# Fitting a minibinder to peptide deformylase

A site that mixes oily side chains, charged groups and exposed backbone poses a chemical problem: a binder must cover the nonpolar patches while replacing the hydrogen bonds that polar atoms lose when water leaves. Here the site belongs to peptide deformylase from the Parcubacteria group, and the binder has 84 residues. All structures and outcomes are computed, with each binding change reflecting a model's judgment of the interface rather than a measurement.

Target: MTLDIKKDLKFLRKKSEEVKEVNEEVKSLISDMMETMIENNGIGLAAPQVGHFKRIILIQFDEEILSLINPVIIKKGIETDVMEEGCLSVPEYYQPVRRATKLSVKGWGKEGQRIELNLKGMEARIFQHELDHLNGVIIIDHLPLKEKIKRFITASCKK

Starting binder: QPLTPQEAEEAEEVEILPPLLRFFAVKYPGLREVVRRVLEDREAQLRFVRRYRKKYGRLRFRGGGMSEEEAEFLLEFLEEQAAQ

Structure prediction before any mutation:
Amino acid sequence: MTLDIKKDLKFLRKKSEEVKEVNEEVKSLISDMMETMIENNGIGLAAPQVGHFKRIILIQFDEEILSLINPVIIKKGIETDVMEEGCLSVPEYYQPVRRATKLSVKGWGKEGQRIELNLKGMEARIFQHELDHLNGVIIIDHLPLKEKIKRFITASCKK
Amino acid sequence: QPLTPQEAEEAEEVEILPPLLRFFAVKYPGLREVVRRVLEDREAQLRFVRRYRKKYGRLRFRGGGMSEEEAEFLLEFLEEQAAQ
Repeated sequence: MTLDIKKDLKFLRKKSEEVKEVNEEVKSLISDMMETMIENNGIGLAAPQVGHFKRIILIQFDEEILSLINPVIIKKGIETDVMEEGCLSVPEYYQPVRRATKLSVKGWGKEGQRIELNLKGMEARIFQHELDHLNGVIIIDHLPLKEKIKRFITASCKK
Repeated sequence: QPLTPQEAEEAEEVEILPPLLRFFAVKYPGLREVVRRVLEDREAQLRFVRRYRKKYGRLRFRGGGMSEEEAEFLLEFLEEQAAQ
């Protein structure tokens, strides 16, 4: 069944817990997340965005939607780029976010299999975006306080 | 050094398009072949970005995906490409 997307920032600040076992509850949640992502035309989704504080993400990867349980970055490339990012849970808000352009990552698949991948470009960006949600980090957290204040002043003046 | 500022922005926006296109091949399996063709056709990708800019402004990365209206816009574009 499709799940509601959480938009309460205070709720989204909670850190998600590691999945200890890939049981039927976890598989059912991944199935519901998959359906939710497809219905909402998503290219990434994290479990806390649908009200479950488990370390599970979905990402558009190559020609499929890949599920990753307990995802971690093994190696982060030195090269970065900056791109404006939005989020389903923070509608109509965009900001510049610096991300690594290459990653090596690992996690578990929904069948309990080990997954290890090398990600580049937008796939690396999508992964990092979704991993932030598991740590209670949303896109506004990537701005220094001074820049957050500057954006507030600019928005109030309607430049 | 041939790119104007707008051309540089369009090139960046084209880089956002592949995961959106690949998602559509998942959601709409009948579009899989046209998606693969467009992924190999930079001119088609630029045409999409330019049409998108006229209606919505710059194509931007939405970690959660597209609005329903934006998805309909991309679907219509892909259906046009499939008819060619």

The binder meets the target mainly through its first helix and a loop around positions 60 to 66. Each candidate is built from, and compared with, the best design so far, called the parent. All edits are to the binder.

## Ile16Gln and Lys27Glu

This candidate comes out far behind in the prediction. In the parent's first helix, Ile16 rests against target Met83 and Met122, while Lys27 lies along target Ile38 and hydrogen-bonds to its backbone and to Asn41. The model cannot place the candidate reliably, but losing both a nonpolar contact and a hydrogen-bond donor could explain the result.

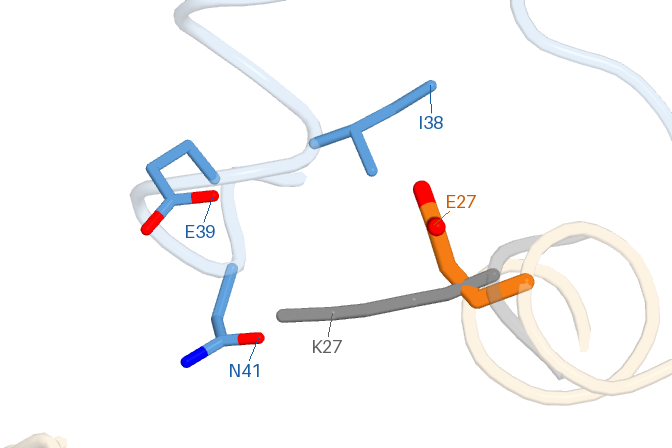
Lys27Glu, overlaid on the parent's pose near Ile38, Glu39 and Asn41, with the old side chain gray, the new one orange and target residues blue. These views use one predicted model apiece and draw its polar contacts as dashes; only those that persist from model to model count as bonds in the text.

## Val26Lys and Gly65Asn

Binding is predicted to be severely impaired. Val26, in the first helix, sits against target Glu64 and Ile65, and the loop's Gly65 grazes target Asn41, Gly42 and Leu88. Both replacements need more room, but no dependable pose shows whether that matters.

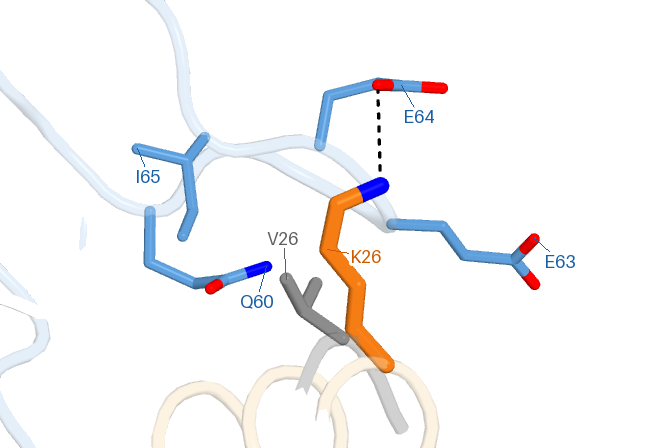
Val26Lys beside target Gln60, Glu63, Glu64 and Ile65.

## Leu20Ile and Lys27Trp

By the model, this pair is much less likely to bind, and its placement is uncertain. Leu20, in the first helix, contacts target Ile43, and isoleucine changes its branching. Tryptophan's rigid rings may be unable to reproduce the hydrogen bonds of Lys27.

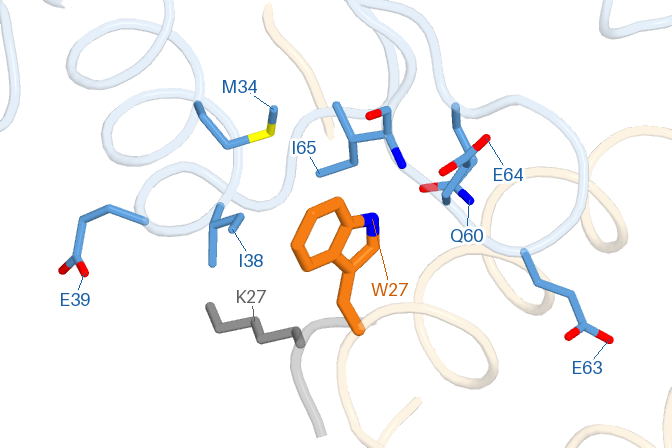
Lys27Trp, overlaid on the parent's pose near target Ile38, Glu39 and Ile65.

## Ile16Ser and Phe23Tyr

The prediction puts this candidate far behind, without a trustworthy pose. Serine removes most of the hydrocarbon facing target Met83 and Met122. Tyrosine adds a hydroxyl to a first-helix ring lodged among target Ile38, Asn41, Gln60 and Ile65. Either could be responsible.

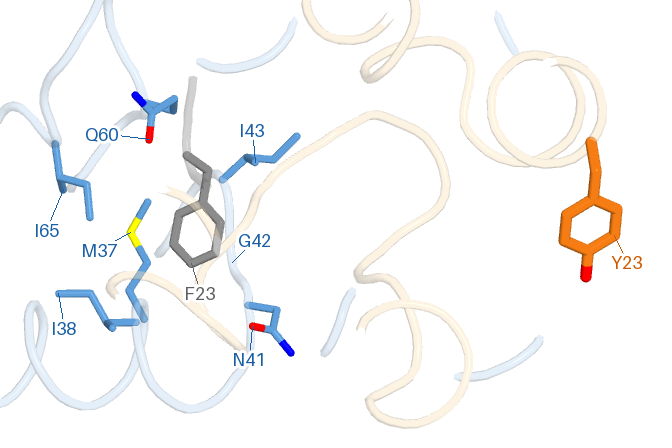
Phe23Tyr, overlaid on the parent's pose near target Ile38, Asn41, Gln60 and Ile65.

## Phe23Leu and Gly63Ala

These edits are predicted to improve binding, and the candidate becomes the parent. Leu23 settles against target Asn41 and Gly42. In the loop, where Gly63 made only glancing contact, Ala63 forms backbone hydrogen bonds with target Ile43 and Gly44 and touches His129. Alanine's methyl may steady the loop for this pairing, though the edits cannot be credited separately. Val26 loses contact with target Ile65, and Arg62 its hydrogen bond to target Tyr94.

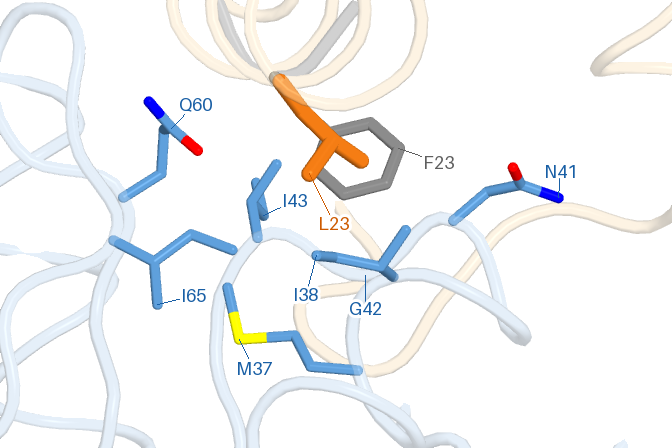
Phe23Leu among target Ile38, Asn41, Gly42 and Gln60.

## Arg22Tyr, Gln45Arg and Glu79Arg

The trio comes out ahead in the prediction and is carried forward. On the first helix, Tyr22 keeps arginine's contacts with target Gln60 and Asp62 and adds Glu63, while Leu23 gains target Ile38. A broad ring may cover this surface better. Positions 45 and 79, in the third and fourth helices, make no lasting target contact, although their more positive charge could contribute.

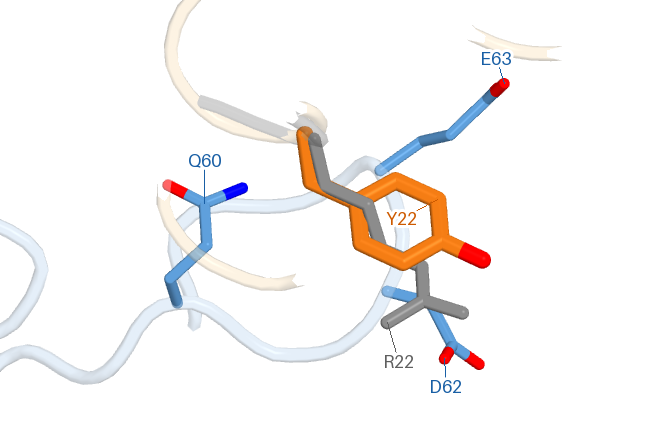
Arg22Tyr against target Gln60, Asp62 and Glu63.

## Arg60Thr and Ala63Ser

This candidate is less likely to bind, by the model. In the loop, Thr60 still touches target Glu84 and Tyr94 but gives up arginine's salt bridge to Glu84. Ser63 swaps its backbone partners from target Ile43 and Gly44 to Gly86 and Leu88, and hydrogen-bonds to His129 and Glu130. The new bonds apparently do not repay the losses.

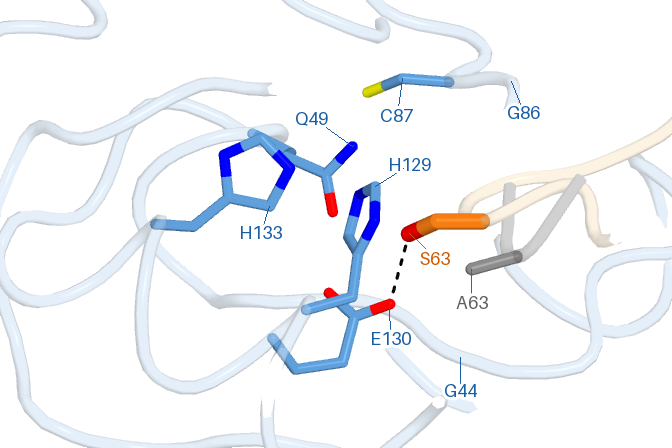
Ala63Ser near target Gly44, Gly86, His129 and Glu130.

## Lys27Tyr and Ala63Pro

A large impairment of binding is predicted. Tyr27 still leans on target Ile38 but loses lysine's hydrogen bonds, and Pro19 and Leu23 also shed contacts. Pro63 retains alanine's partners, so the helix seems the likelier source of trouble.

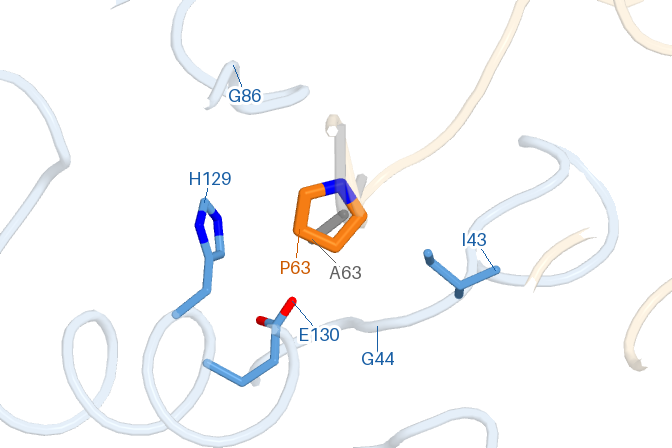
Ala63Pro near target Ile43, Gly44 and His129.

## Leu23Tyr and Arg62Ala

Together these fall far behind in the prediction. Tyr23 gains hydrogen bonds to target Ile38 and Asn41 but leaves Gly42. The loop's Arg62 touches and hydrogen-bonds to target Tyr94 in the current parent, whereas Ala62 reaches only target Gly86. That loss, or a poor fit for the tyrosine, may outweigh the added bonds.

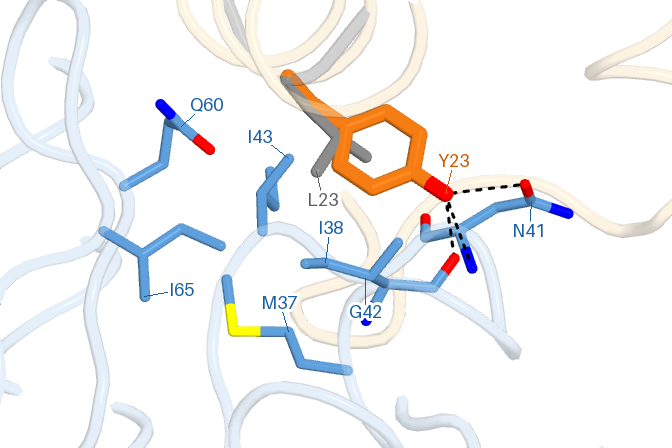
Leu23Tyr among target Ile38, Asn41 and Gly42.

## Phe61His and Met66Ser

The model rates this candidate much less likely to bind. The loop's Phe61 occupies a pocket lined by target Ile43, Glu85, Met122, Arg125, Ile126 and His129. His61 loses Ile43, Ile126, His129 and a backbone hydrogen bond to target Gly86, suggesting that a smaller, polar ring fills the pocket poorly. Ser66 preserves methionine's backbone bond to target Asn41.

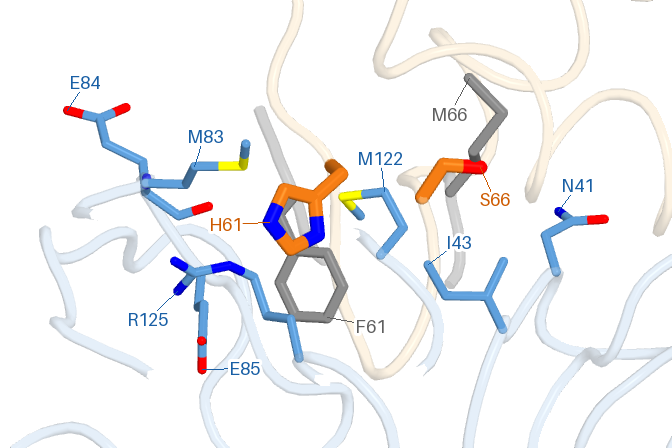
Phe61His and Met66Ser with target Asn41, Ile43, Glu85, Met122 and Arg125.

## Phe61Met and Ala63Thr

This pair is predicted to impair binding. Met61 keeps much of the pocket and the bond to target Gly86, but misses Ile43 and His129. Thr63 holds alanine's backbone bonds and presses against target Gly44. A flexible chain may only partly replace the flat ring, though threonine's bulk could also count.

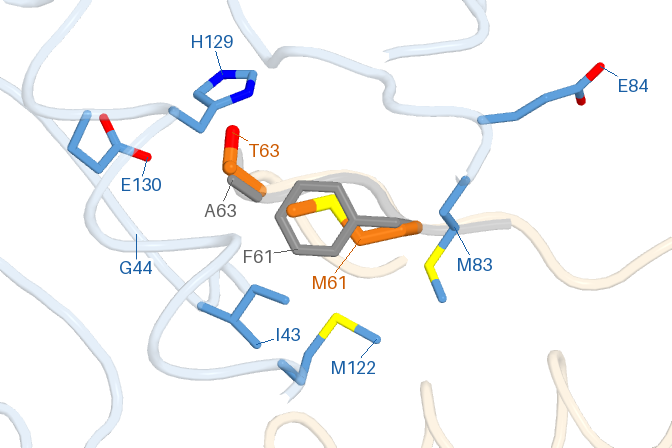
Phe61Met and Ala63Thr near target Ile43, Gly44, Met122 and His129.

## Leu23Gln, Phe61Trp and Gly65Gln

The candidate lands far behind in the prediction. Gln23 trades leucine's nonpolar contacts for hydrogen bonds to target Gly42 and Gln60, and Gln65, like glycine, only skims the surface. Trp61 retains just target Glu85 and Met122, while Ala63 loses its backbone pairing, as might happen if an oversized ring displaced the loop.

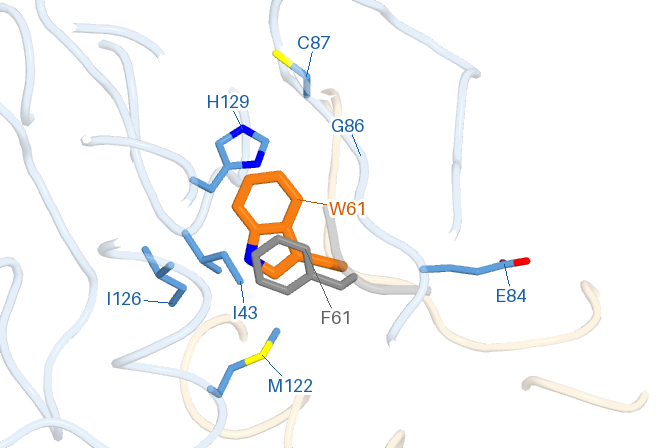
Phe61Trp near target Ile43, Gly86, Met122 and Ile126.

## Lys27Arg and Ala71Gly

Predicted binding is essentially unchanged, so the parent stays. Arg27 reproduces lysine's contacts and adds a salt bridge to target Glu39, while Gly71, in the fourth helix, largely gives up alanine's contact with target Asn41. These effects may cancel, or both may be small.

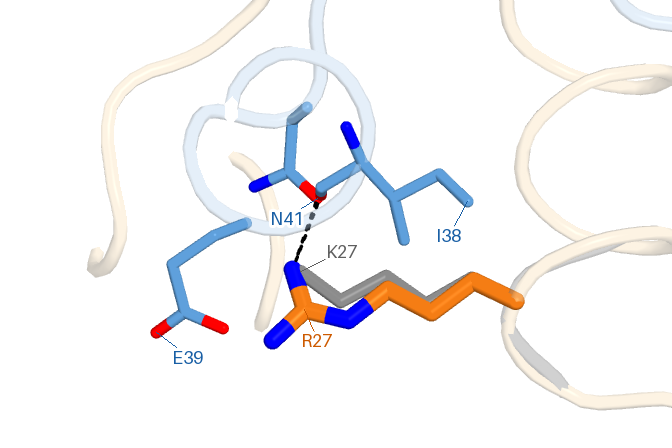
Lys27Arg beside target Ile38, Glu39 and Asn41.

## Pro19Phe and Leu23Arg

Binding becomes much less likely, by the model. In the first helix, Phe19 keeps proline's contacts with target Ile43, Gln60, Met122 and Ile126 and adds Glu123. Arg23 leaves target Ile38 and Asn41 and hydrogen-bonds to Gln60. Leu20, Lys27 and Arg36 each lose an interaction, suggesting that the larger side chains unseat the helix.

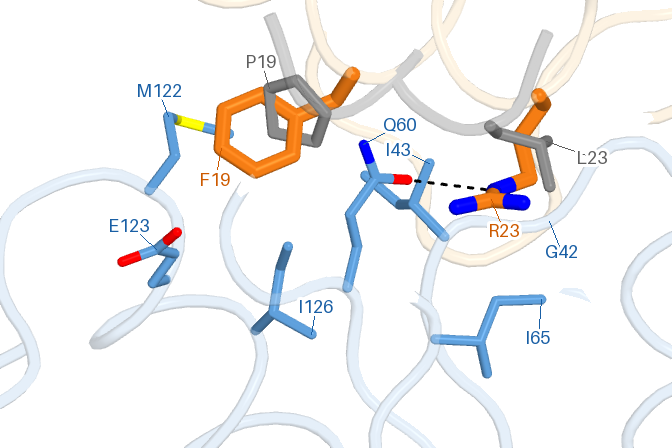
Pro19Phe and Leu23Arg near target Gly42, Gln60, Met122 and Ile126.

## Leu20His and Gly30Glu

This candidate comes out ahead in the prediction and replaces the parent. His20 touches target Ile43 as leucine did, and position 30, in the second helix, has no persistent target contact before or after. Met66 and Ala71 even lose interactions with target Asn41, so the contacts do not explain the gain.

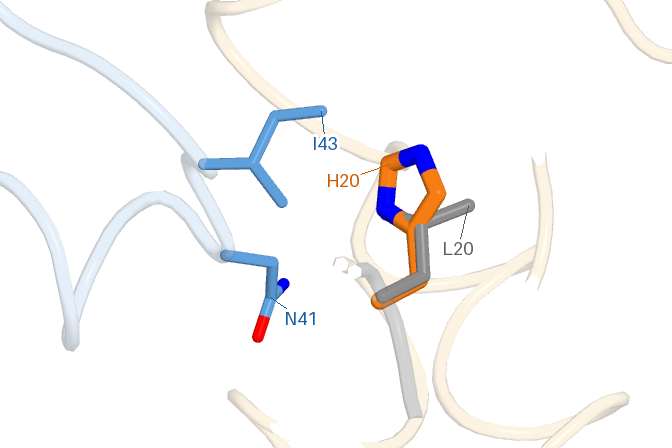
Leu20His beside target Asn41 and Ile43.

## Lys27Tyr and Ala71Met

The model predicts badly impaired binding and finds no reliable pose. Met71 enlarges a residue that only brushes target Asn41. Tyr27 again replaces the flexible, positive side chain that bonds to target Ile38 and Asn41, making it a plausible cause.

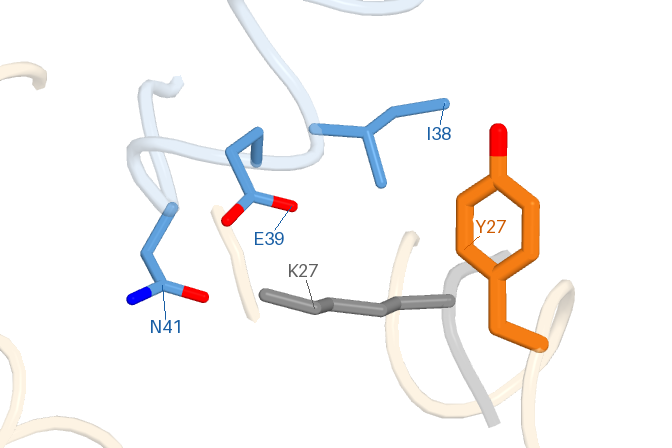
Lys27Tyr, overlaid on the parent's pose near target Ile38, Glu39 and Asn41.

## Tyr22Gln and Lys27Arg

This candidate is predicted to bind about as well as the parent, which is retained. Gln22 loses target Glu63 but keeps Gln60 and Asp62, adding a hydrogen bond to the Asp62 backbone. Arg27 again preserves lysine's interactions. A ring at position 22 therefore seems optional.

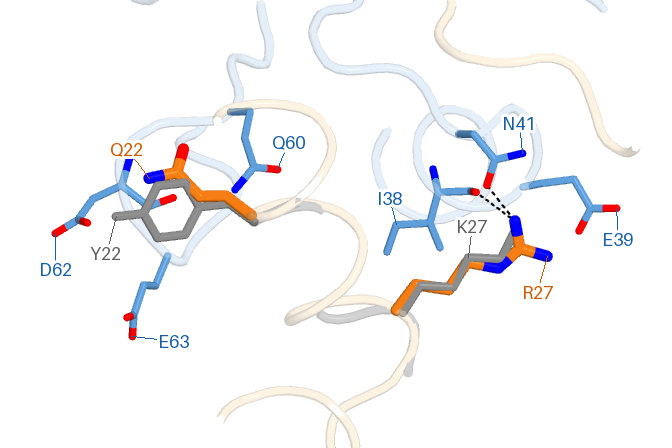
Tyr22Gln and Lys27Arg with target Ile38, Asn41, Gln60 and Asp62.

## The resulting design

The best design carries Leu20His, Arg22Tyr, Phe23Leu, Gly30Glu, Gln45Arg, Gly63Ala and Glu79Arg. It has a confidently modelled interface and comes out far ahead of the start in the prediction.

Final binder: QPLTPQEAEEAEEVEILPPHLYLFAVKYPELREVVRRVLEDREARLRFVRRYRKKYGRLRFRAGGMSEEEAEFLLEFLREQAAQ

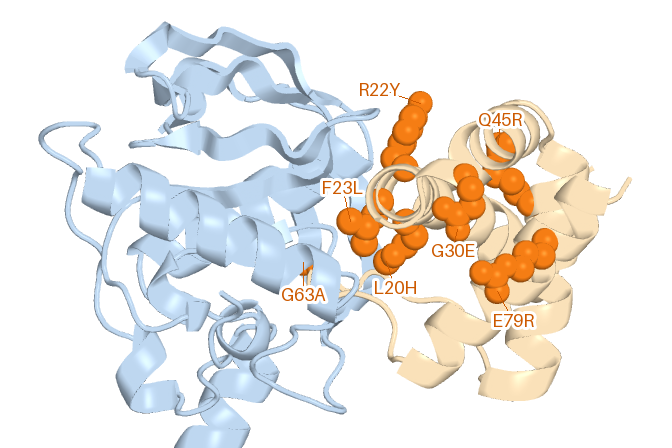
The final complex, with the target pale blue, the binder pale orange and side chains that differ from the start as orange spheres.

## What this target wants

Because the edits came in groups, these preferences are inferences. On the first helix, the predictions favor nonpolar Ile16 against target Met83 and Met122, compact Pro19 against Ile126, and Leu23 against Ile38, Asn41 and Gly42. Position 27 suits lysine or arginine, long positive donors that reach target Ile38 and Asn41. Position 22 accommodates tyrosine or glutamine, and position 20 accepts histidine.

In the loop, the predictions favor Phe61 in the pocket around target Met122 and Ile126, and small Ala63 paired with the backbone of target Ile43 and Gly44. They also support keeping Arg60 for target Glu84 and Arg62 for target Tyr94.

They argue against polar residues at 16, tyrosine, glutamine or arginine at 23, acidic or aromatic residues at 27, replacing Phe61, and enlarging Ala63 or Gly65. Above all, they disfavor new hydrogen bonds gained at the expense of established packing and backbone pairing.